A methionine on one helix of the target, an HPt domain-containing protein from Burkholderiaceae, meets a cluster of aromatic side chains from the starting nanobody. Leucines, a valine and an isoleucine extend this nonpolar patch of the target, and arginines border it.

Target sequence: MTGGGVHGMKAATFCPDSYFVNARARDLVGDDERAVRRLLELIAETNRSTLVSLHQSFEAGRWGELASAAHRMAGSARMLGHDELIAVLSDLEAAARTQDRERATAHMPLIAEALACLGKSIEEALKDSTGAGQ

Starting nanobody: QLQLVESGGGLVQPGGSLRLSCEASGFTFDSYFNGWYRQAPGKQRELVAFIFLGQSPAYADSVKGRFTISRDNAKNTVYLQMNSLRPEDTAIYYCAAAHDSGDSFKRYWGKGTPVTVSS

A model of the two together, with the target as the first chain:
């Protein structure tokens, strides 16, 4: 099987939990709770806005914009070490650069599912930090 | 080989300014995270400022309004402009970048550049 993980990916199997997400943020910005919270908020904001851009550019056939949005979201996934999401987004970027609609179409629901799960994990991590800062 | 080299540190009077530079070699800046950290003697290393995806700088409360982080992709360099310096800003300043070397992010550190703020 050589499909870059797309065909075999299951969102539930590869969804990082809130502990993993928190640990990755701490690895990057240290143990300062305000910095950790800020990074997680930026990641969540970027993921949400970029998902909108992905959908809009995909529906409109704007391949350059789709490739750019996939690249940005892969960067966000790299911050959290979400290797399976990185792989799917990198393949979507490649599909967009070759204007391969069929391949791009196959990835869109996988990305949406993975981001929904990741969004829950980030939300849970932020709830732990809000108790201290409120 | 991936390297980060800081420069621009030194001795400065309170109220003065310094501009730190961090030049990357061995990779093109397409990094998704660039940060400046500092470590005062006897203290833990702490975050000063970071850029996420080249857009939304964030700052530690102690430096907000006085320090500005920026990135010049053409020069493969990250900067920290430090204004209105105070004695408590005295530390070794470290540049960090998260870069994908074929795995998940690895955080790379510079060797540090010392900053001393004193009269």

Numbering is sequential along each chain, not by an antibody scheme, which makes that methionine Met79. All structures and binding effects here are computed predictions, not laboratory measurements. The starting nanobody serves as the first lead.

## Design 1: Y32D

In the binder's CDR1, Tyr32 hydrogen-bonds to target His71 and Arg78 and rests against Gly75, Arg78 and Met79. Changing it to aspartate is predicted to diminish binding, so tyrosine stays. No reliable pose emerges, probably because a short, charged side chain cannot cover the surface that the ring does.

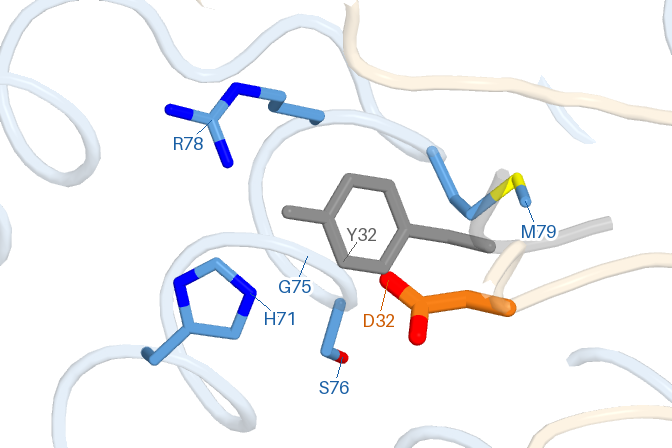
Y32D beside target His71, Arg78 and Met79, with the old side chain gray, the new one orange and target residues blue. The close-ups each come from a single predicted structure, whose polar contacts are dashed; some don't hold up in repeat predictions, and the text doesn't count them.

## Design 2: F33Y/L53S

Binder Phe33 touches target Val29 and Met79, while Leu53 in CDR2 meets target Thr46 and Gly75. With both changed, the modelled interface deteriorates, and the pair is dropped. The nanobody has no dependable placement. Hydroxyls may suit these nonpolar contacts poorly, but neither change can be singled out.

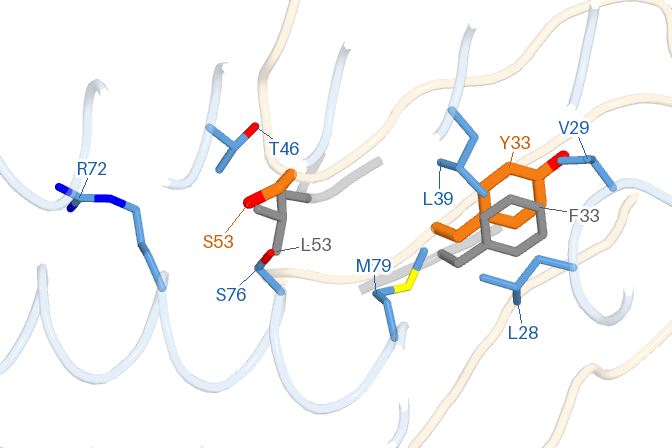
F33Y/L53S with target Val29, Thr46 and Met79.

## Design 3: A98E/R107Y

In CDR3, Ala98 has no steady partner, whereas Arg107 hydrogen-bonds to the backbone of target Asp27 and Leu28 and leans on the latter. This pair is predicted to diminish binding and is discarded. The complex becomes uncertain, which could reflect the lost arginine bonds, the added negative charge or both.

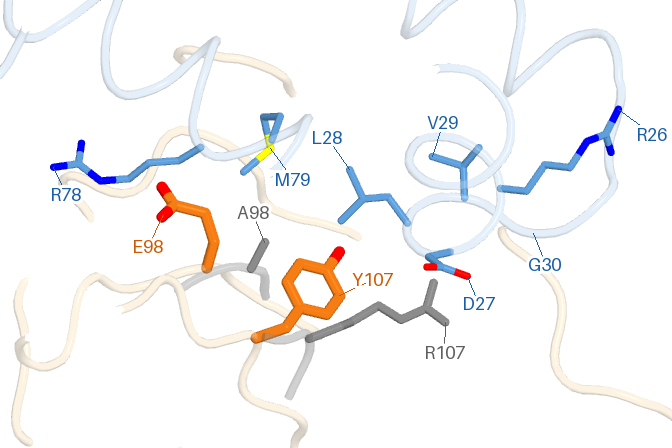
A98E/R107Y near target Asp27, Leu28 and Met79.

## Design 4: F50Y

Phe50 in CDR2 lies against target Val29, Leu39 and Leu42. When it becomes tyrosine, the modelled interface deteriorates, so phenylalanine remains. No trustworthy pose is found. The only addition is a hydroxyl, which is probably costly to bury among these hydrocarbon side chains.

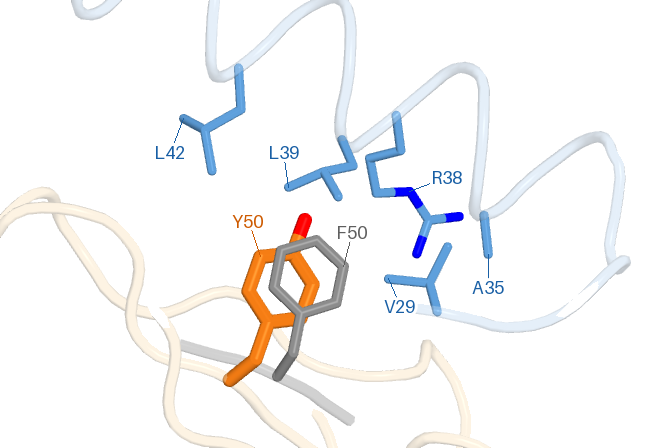
F50Y with target Val29, Leu39 and Leu42.

## Design 5: Q55W

Binder Gln55 only grazes target Arg72. Tryptophan here is predicted to diminish binding and is not adopted. The binding geometry is left unresolved, and the slight original contact does not explain why.

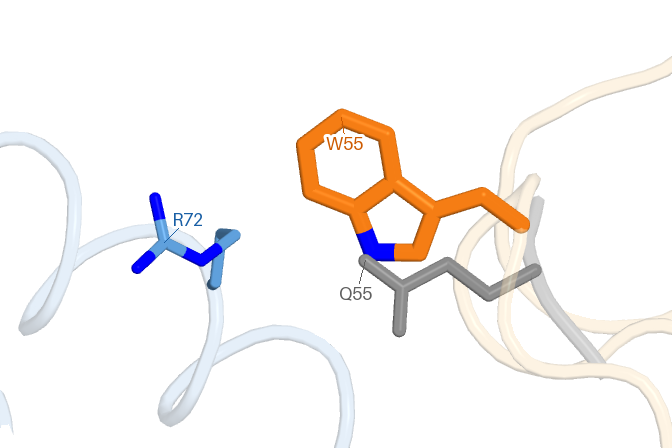
Q55W next to target Arg72.

## Design 6: F33S/F52Y

Binder Phe33 covers target Val29 and Met79, and Phe52 in CDR2 sits among target Leu42, Ile43, Thr46, Ser76 and Met79. The modelled interface deteriorates with these changes, leaving the starting nanobody as the current lead. No convincing arrangement appears. Added polarity at the nonpolar patch is a plausible cause, though either change could be responsible.

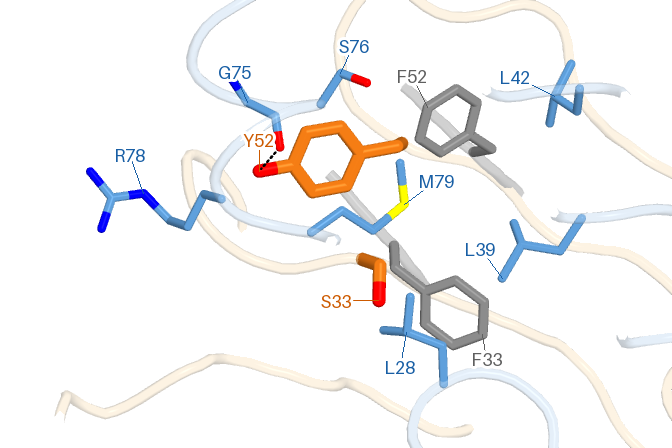
F33S/F52Y with target Leu28, Leu42 and Met79.

## Design 7: S101T/G102A

Neither Ser101 nor Gly102 in CDR3 contacts the target consistently. Changing them together is predicted to boost binding, and this design becomes the current lead.

Thr101 and Ala102 merely brush target Arg78, while binder Phe52 loses contact with target Thr46 and binder Phe105 with Arg78. These contacts do not explain the gain. Threonine and alanine allow less backbone freedom than serine and glycine, so the pair may steady the loop.

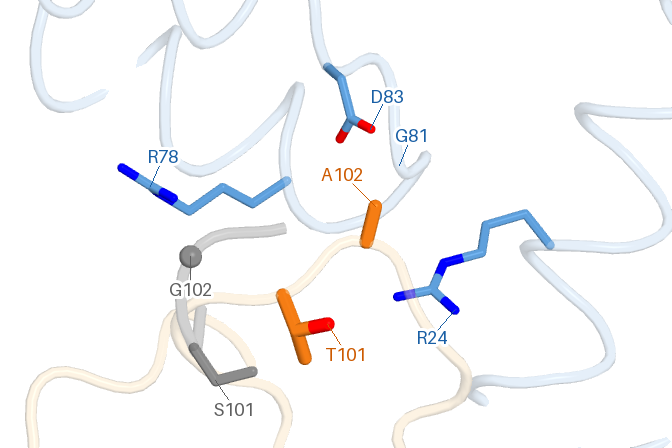
S101T/G102A near target Arg24, Arg78 and Asp83, with the old binder laid onto the new pose.

## Design 8: A58Y

Ala58 in CDR2 touches target Arg38. With tyrosine in its place, the modelled interface improves, and the change joins the current lead.

Tyr58 lies along target Arg34, Ala35 and Arg38, and hydrogen-bonds to target Asp32 and the backbone of Ala35. This polar rim probably suits both parts of tyrosine, offering long arginine side chains to the ring and partners to the hydroxyl.

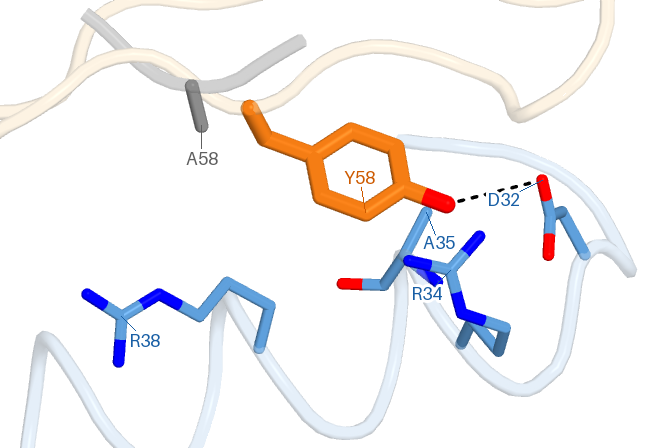
A58Y with target Asp32, Arg34, Ala35 and Arg38.

## Design 9: Y32F/F105Y

In the current lead, binder Tyr32 hydrogen-bonds to target His71 and touches Gly75, while Phe105 in CDR3 meets target Arg24. Removing one hydroxyl and adding another leaves predicted binding about the same, and neither change is kept.

Phe32 contacts target Gly75 and Met79, Tyr105 contacts target Arg24 and Met79, and binder Phe52 parts from target Ser76. Unless the changes offset each other, the ring at position 32 seems to matter more than its hydrogen bonds.

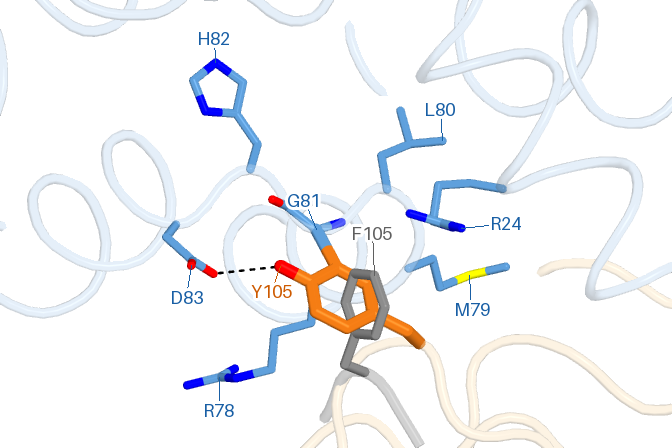
F105Y near target Arg24, Arg78 and Met79.

## Design 10: F52L/D100A

Binder Phe52 now nestles among target Leu39, Leu42, Ile43, Ser76 and Met79, and Asp100 in CDR3 forms a salt bridge with target Arg78. The double change is predicted to diminish binding, so the current lead stands.

Leu52 misses target Ile43 and Ser76, and Ala100 touches Arg78 without the charge pairing. Binder Phe33 also loses target Met79, and binder Tyr58 its bond to target Asp32. This design alone cannot separate the cost of lost packing from that of lost charge.

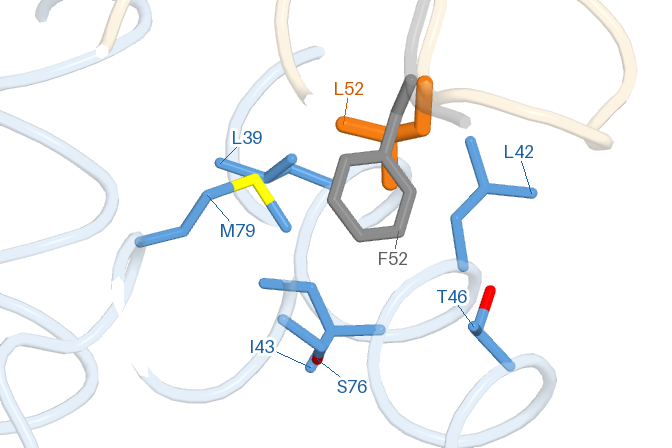
F52L among target Leu39, Ile43, Ser76 and Met79.

## Design 11: F33V/R107K

Binder Phe33 contacts target Leu28, Val29 and Met79, while binder Arg107 bonds to the backbone of target Asp27 and Leu28. The modelled interface improves, and both changes pass into the current lead.

Val33 touches only Met79, and Lys107 keeps the backbone bond to Leu28. In CDR2, Phe50 gains target Ala35 and Ser56 gains target Leu42, while Phe52 loses target Ser76 and Gln55 loses target Leu42 and Thr46. A smaller but still nonpolar residue at 33 may let the nanobody settle differently, although the credit belongs to the pair.

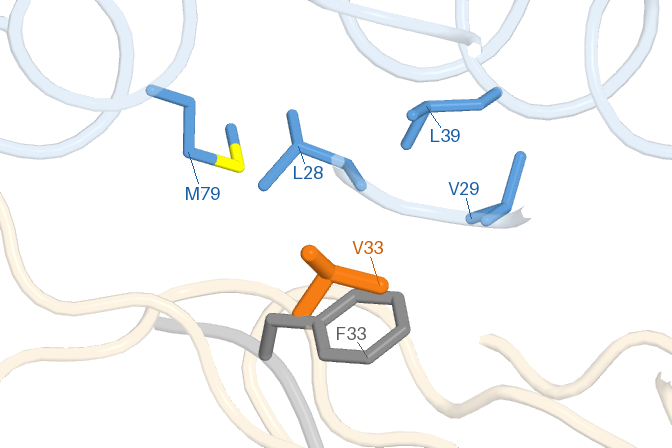
F33V with target Leu28, Val29 and Met79.

## Design 12: D100A

Binder Asp100 now forms a salt bridge with target Arg24 and rests on Arg78, but also lies near the target's negatively charged Asp83. Alanine makes little difference to predicted binding and is not retained. It only skims Arg78, so losing an attraction may be balanced by relieving a repulsion.

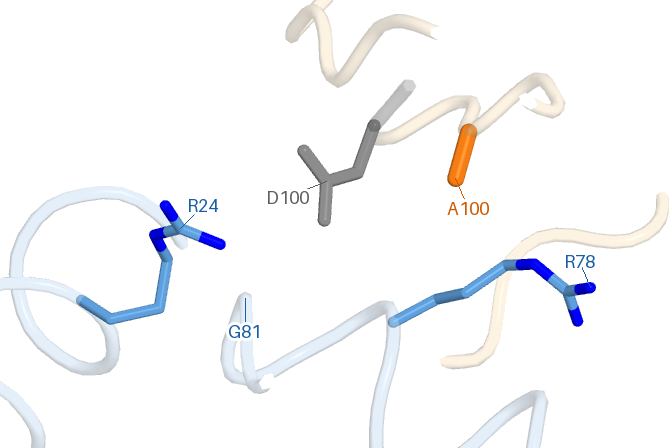
D100A beside target Arg24, Arg78 and Gly81.

## Design 13: F52L

In the current lead, Phe52 reaches target Leu39, Leu42, Ile43, Thr46 and Met79. With leucine as the sole change, the modelled interface deteriorates, and phenylalanine stays. Leu52 keeps every partner except Thr46, suggesting that nonpolar character is not enough and that the larger, flat ring fills this space better.

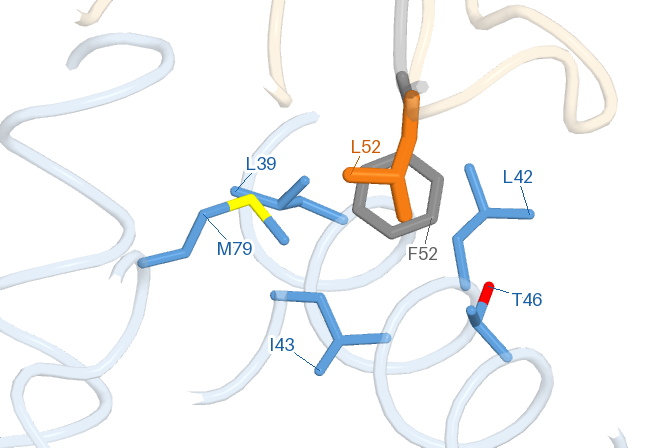
F52L among target Leu42, Ile43, Thr46 and Met79.

## Design 14: S104R

Ser104 in CDR3 makes no lasting contact with the target. Predicted binding is essentially unchanged with arginine, so the current lead keeps serine. Arg104 finds no steady partner either, as expected of a position outside the interface.

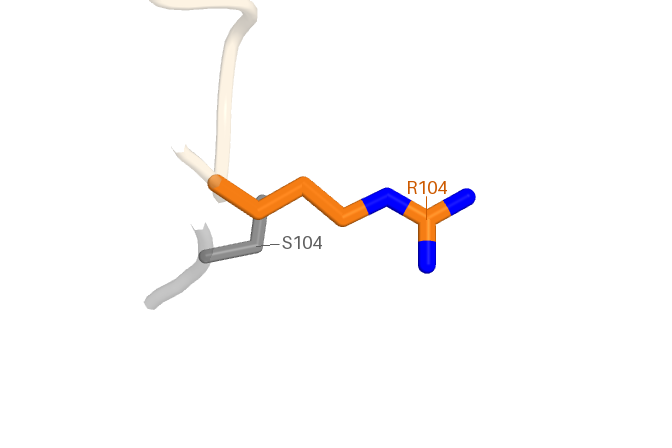
S104R, with no target residue close enough to be drawn.

## Design 15: F105I

Binder Phe105 lies against target Arg24, Asp27 and Leu28. With isoleucine, the modelled interface neither improves nor deteriorates, and the change is set aside. Ile105 touches target Met79 instead, perhaps trading one packing arrangement for a comparable one.

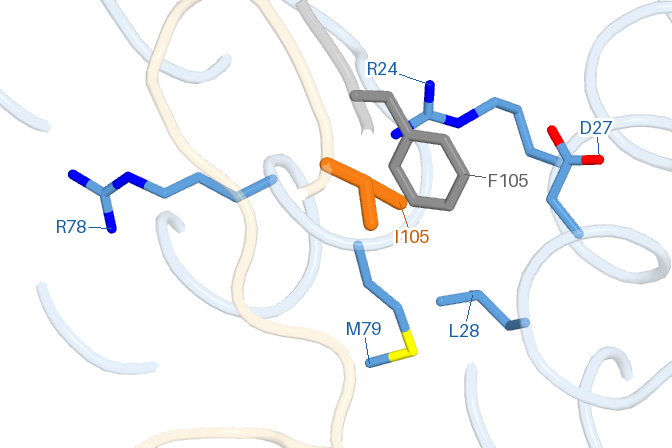
F105I with target Arg24, Asp27, Leu28 and Met79.

## Design 16: P57T/D100A

Pro57 in CDR2 has no regular target contact, while binder Asp100 pairs with target Arg24 near Arg78 and Asp83. Predicted binding holds level, and the current lead is unchanged.

Thr57 grazes target Arg38, and Ala100 lightly touches target Arg24, Arg78 and Met79. Binder Ala98 and Ala102 gain contacts with target Leu28 and Asp83, respectively. These modest additions apparently bring no net benefit.

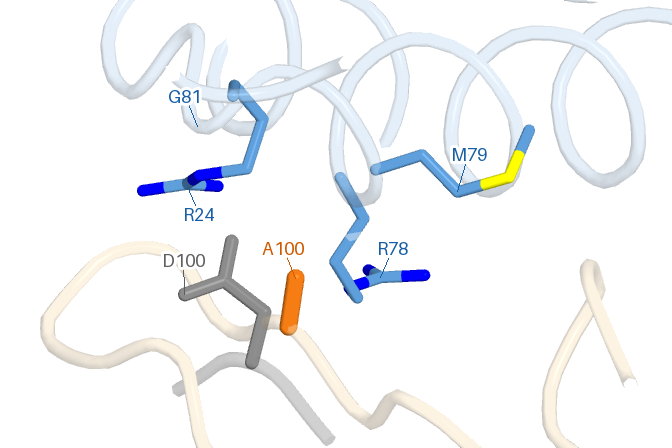
D100A near target Arg24, Arg78 and Met79.

## Design 17: F52L/D100A

This pair returns in a lead that now carries F33V/R107K, with binder Phe52 in the nonpolar patch and binder Asp100 bridging to target Arg24. It is again predicted to diminish binding and is dropped.

Leu52 retains only target Leu42 and Met79, and Ala100 rests on target Arg78 with no salt bridge. Since D100A alone is neutral and F52L alone is unfavorable, losing the ring is the likelier cause.

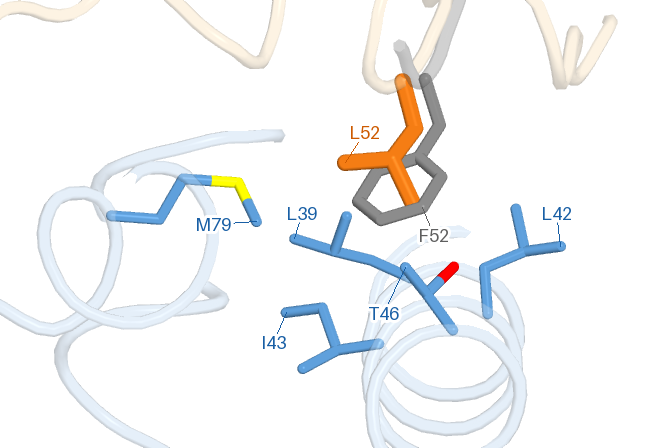
F52L with target Leu39, Leu42, Ile43 and Met79.

## What the predictions favor

The best design overall is design 11, which carries F33V/A58Y/S101T/G102A/R107K. It is predicted to bind far better than the starting nanobody, and its interface is modelled with confidence.

Final nanobody: QLQLVESGGGLVQPGGSLRLSCEASGFTFDSYVNGWYRQAPGKQRELVAFIFLGQSPYYADSVKGRFTISRDNAKNTVYLQMNSLRPEDTAIYYCAAAHDTADSFKKYWGKGTPVTVSS

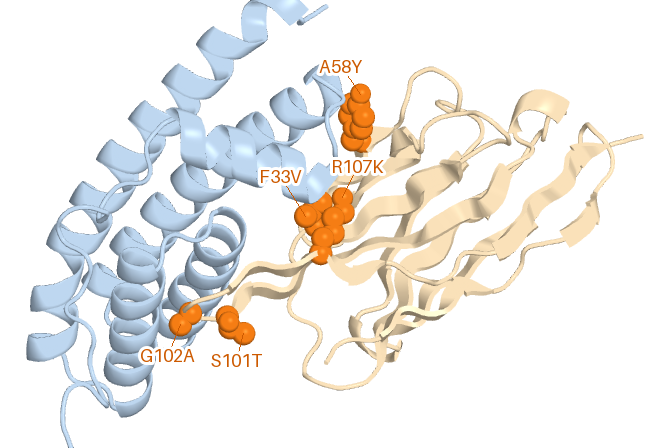
The whole final complex, with the target pale blue, the binder pale orange and side chains that differ from the start as orange spheres.

The predictions favor a nonpolar center, with binder Phe50 and Phe52 covering the target surface formed by Val29, Leu39, Leu42, Ile43 and Met79. Beside Met79, they favor an aromatic ring at binder position 32 and valine at 33, the latter tested only alongside Lys107.

At the rim, binder Tyr58 lies along target Arg34, Ala35 and Arg38, and this packing persists in the final model although its hydrogen bonds do not. Binder Asp61 pairs with Arg34, while binder Tyr37 and Lys107 hydrogen-bond to the backbone of target Leu28. In CDR3, Thr101 and Ala102 are favored together, and positions 100, 104 and 105 tolerate the replacements tried.

The changes to avoid in the binder, according to the models, are aspartate at 32, a hydroxyl on the ring at 50, leucine in place of the ring at 52 and tryptophan at 55.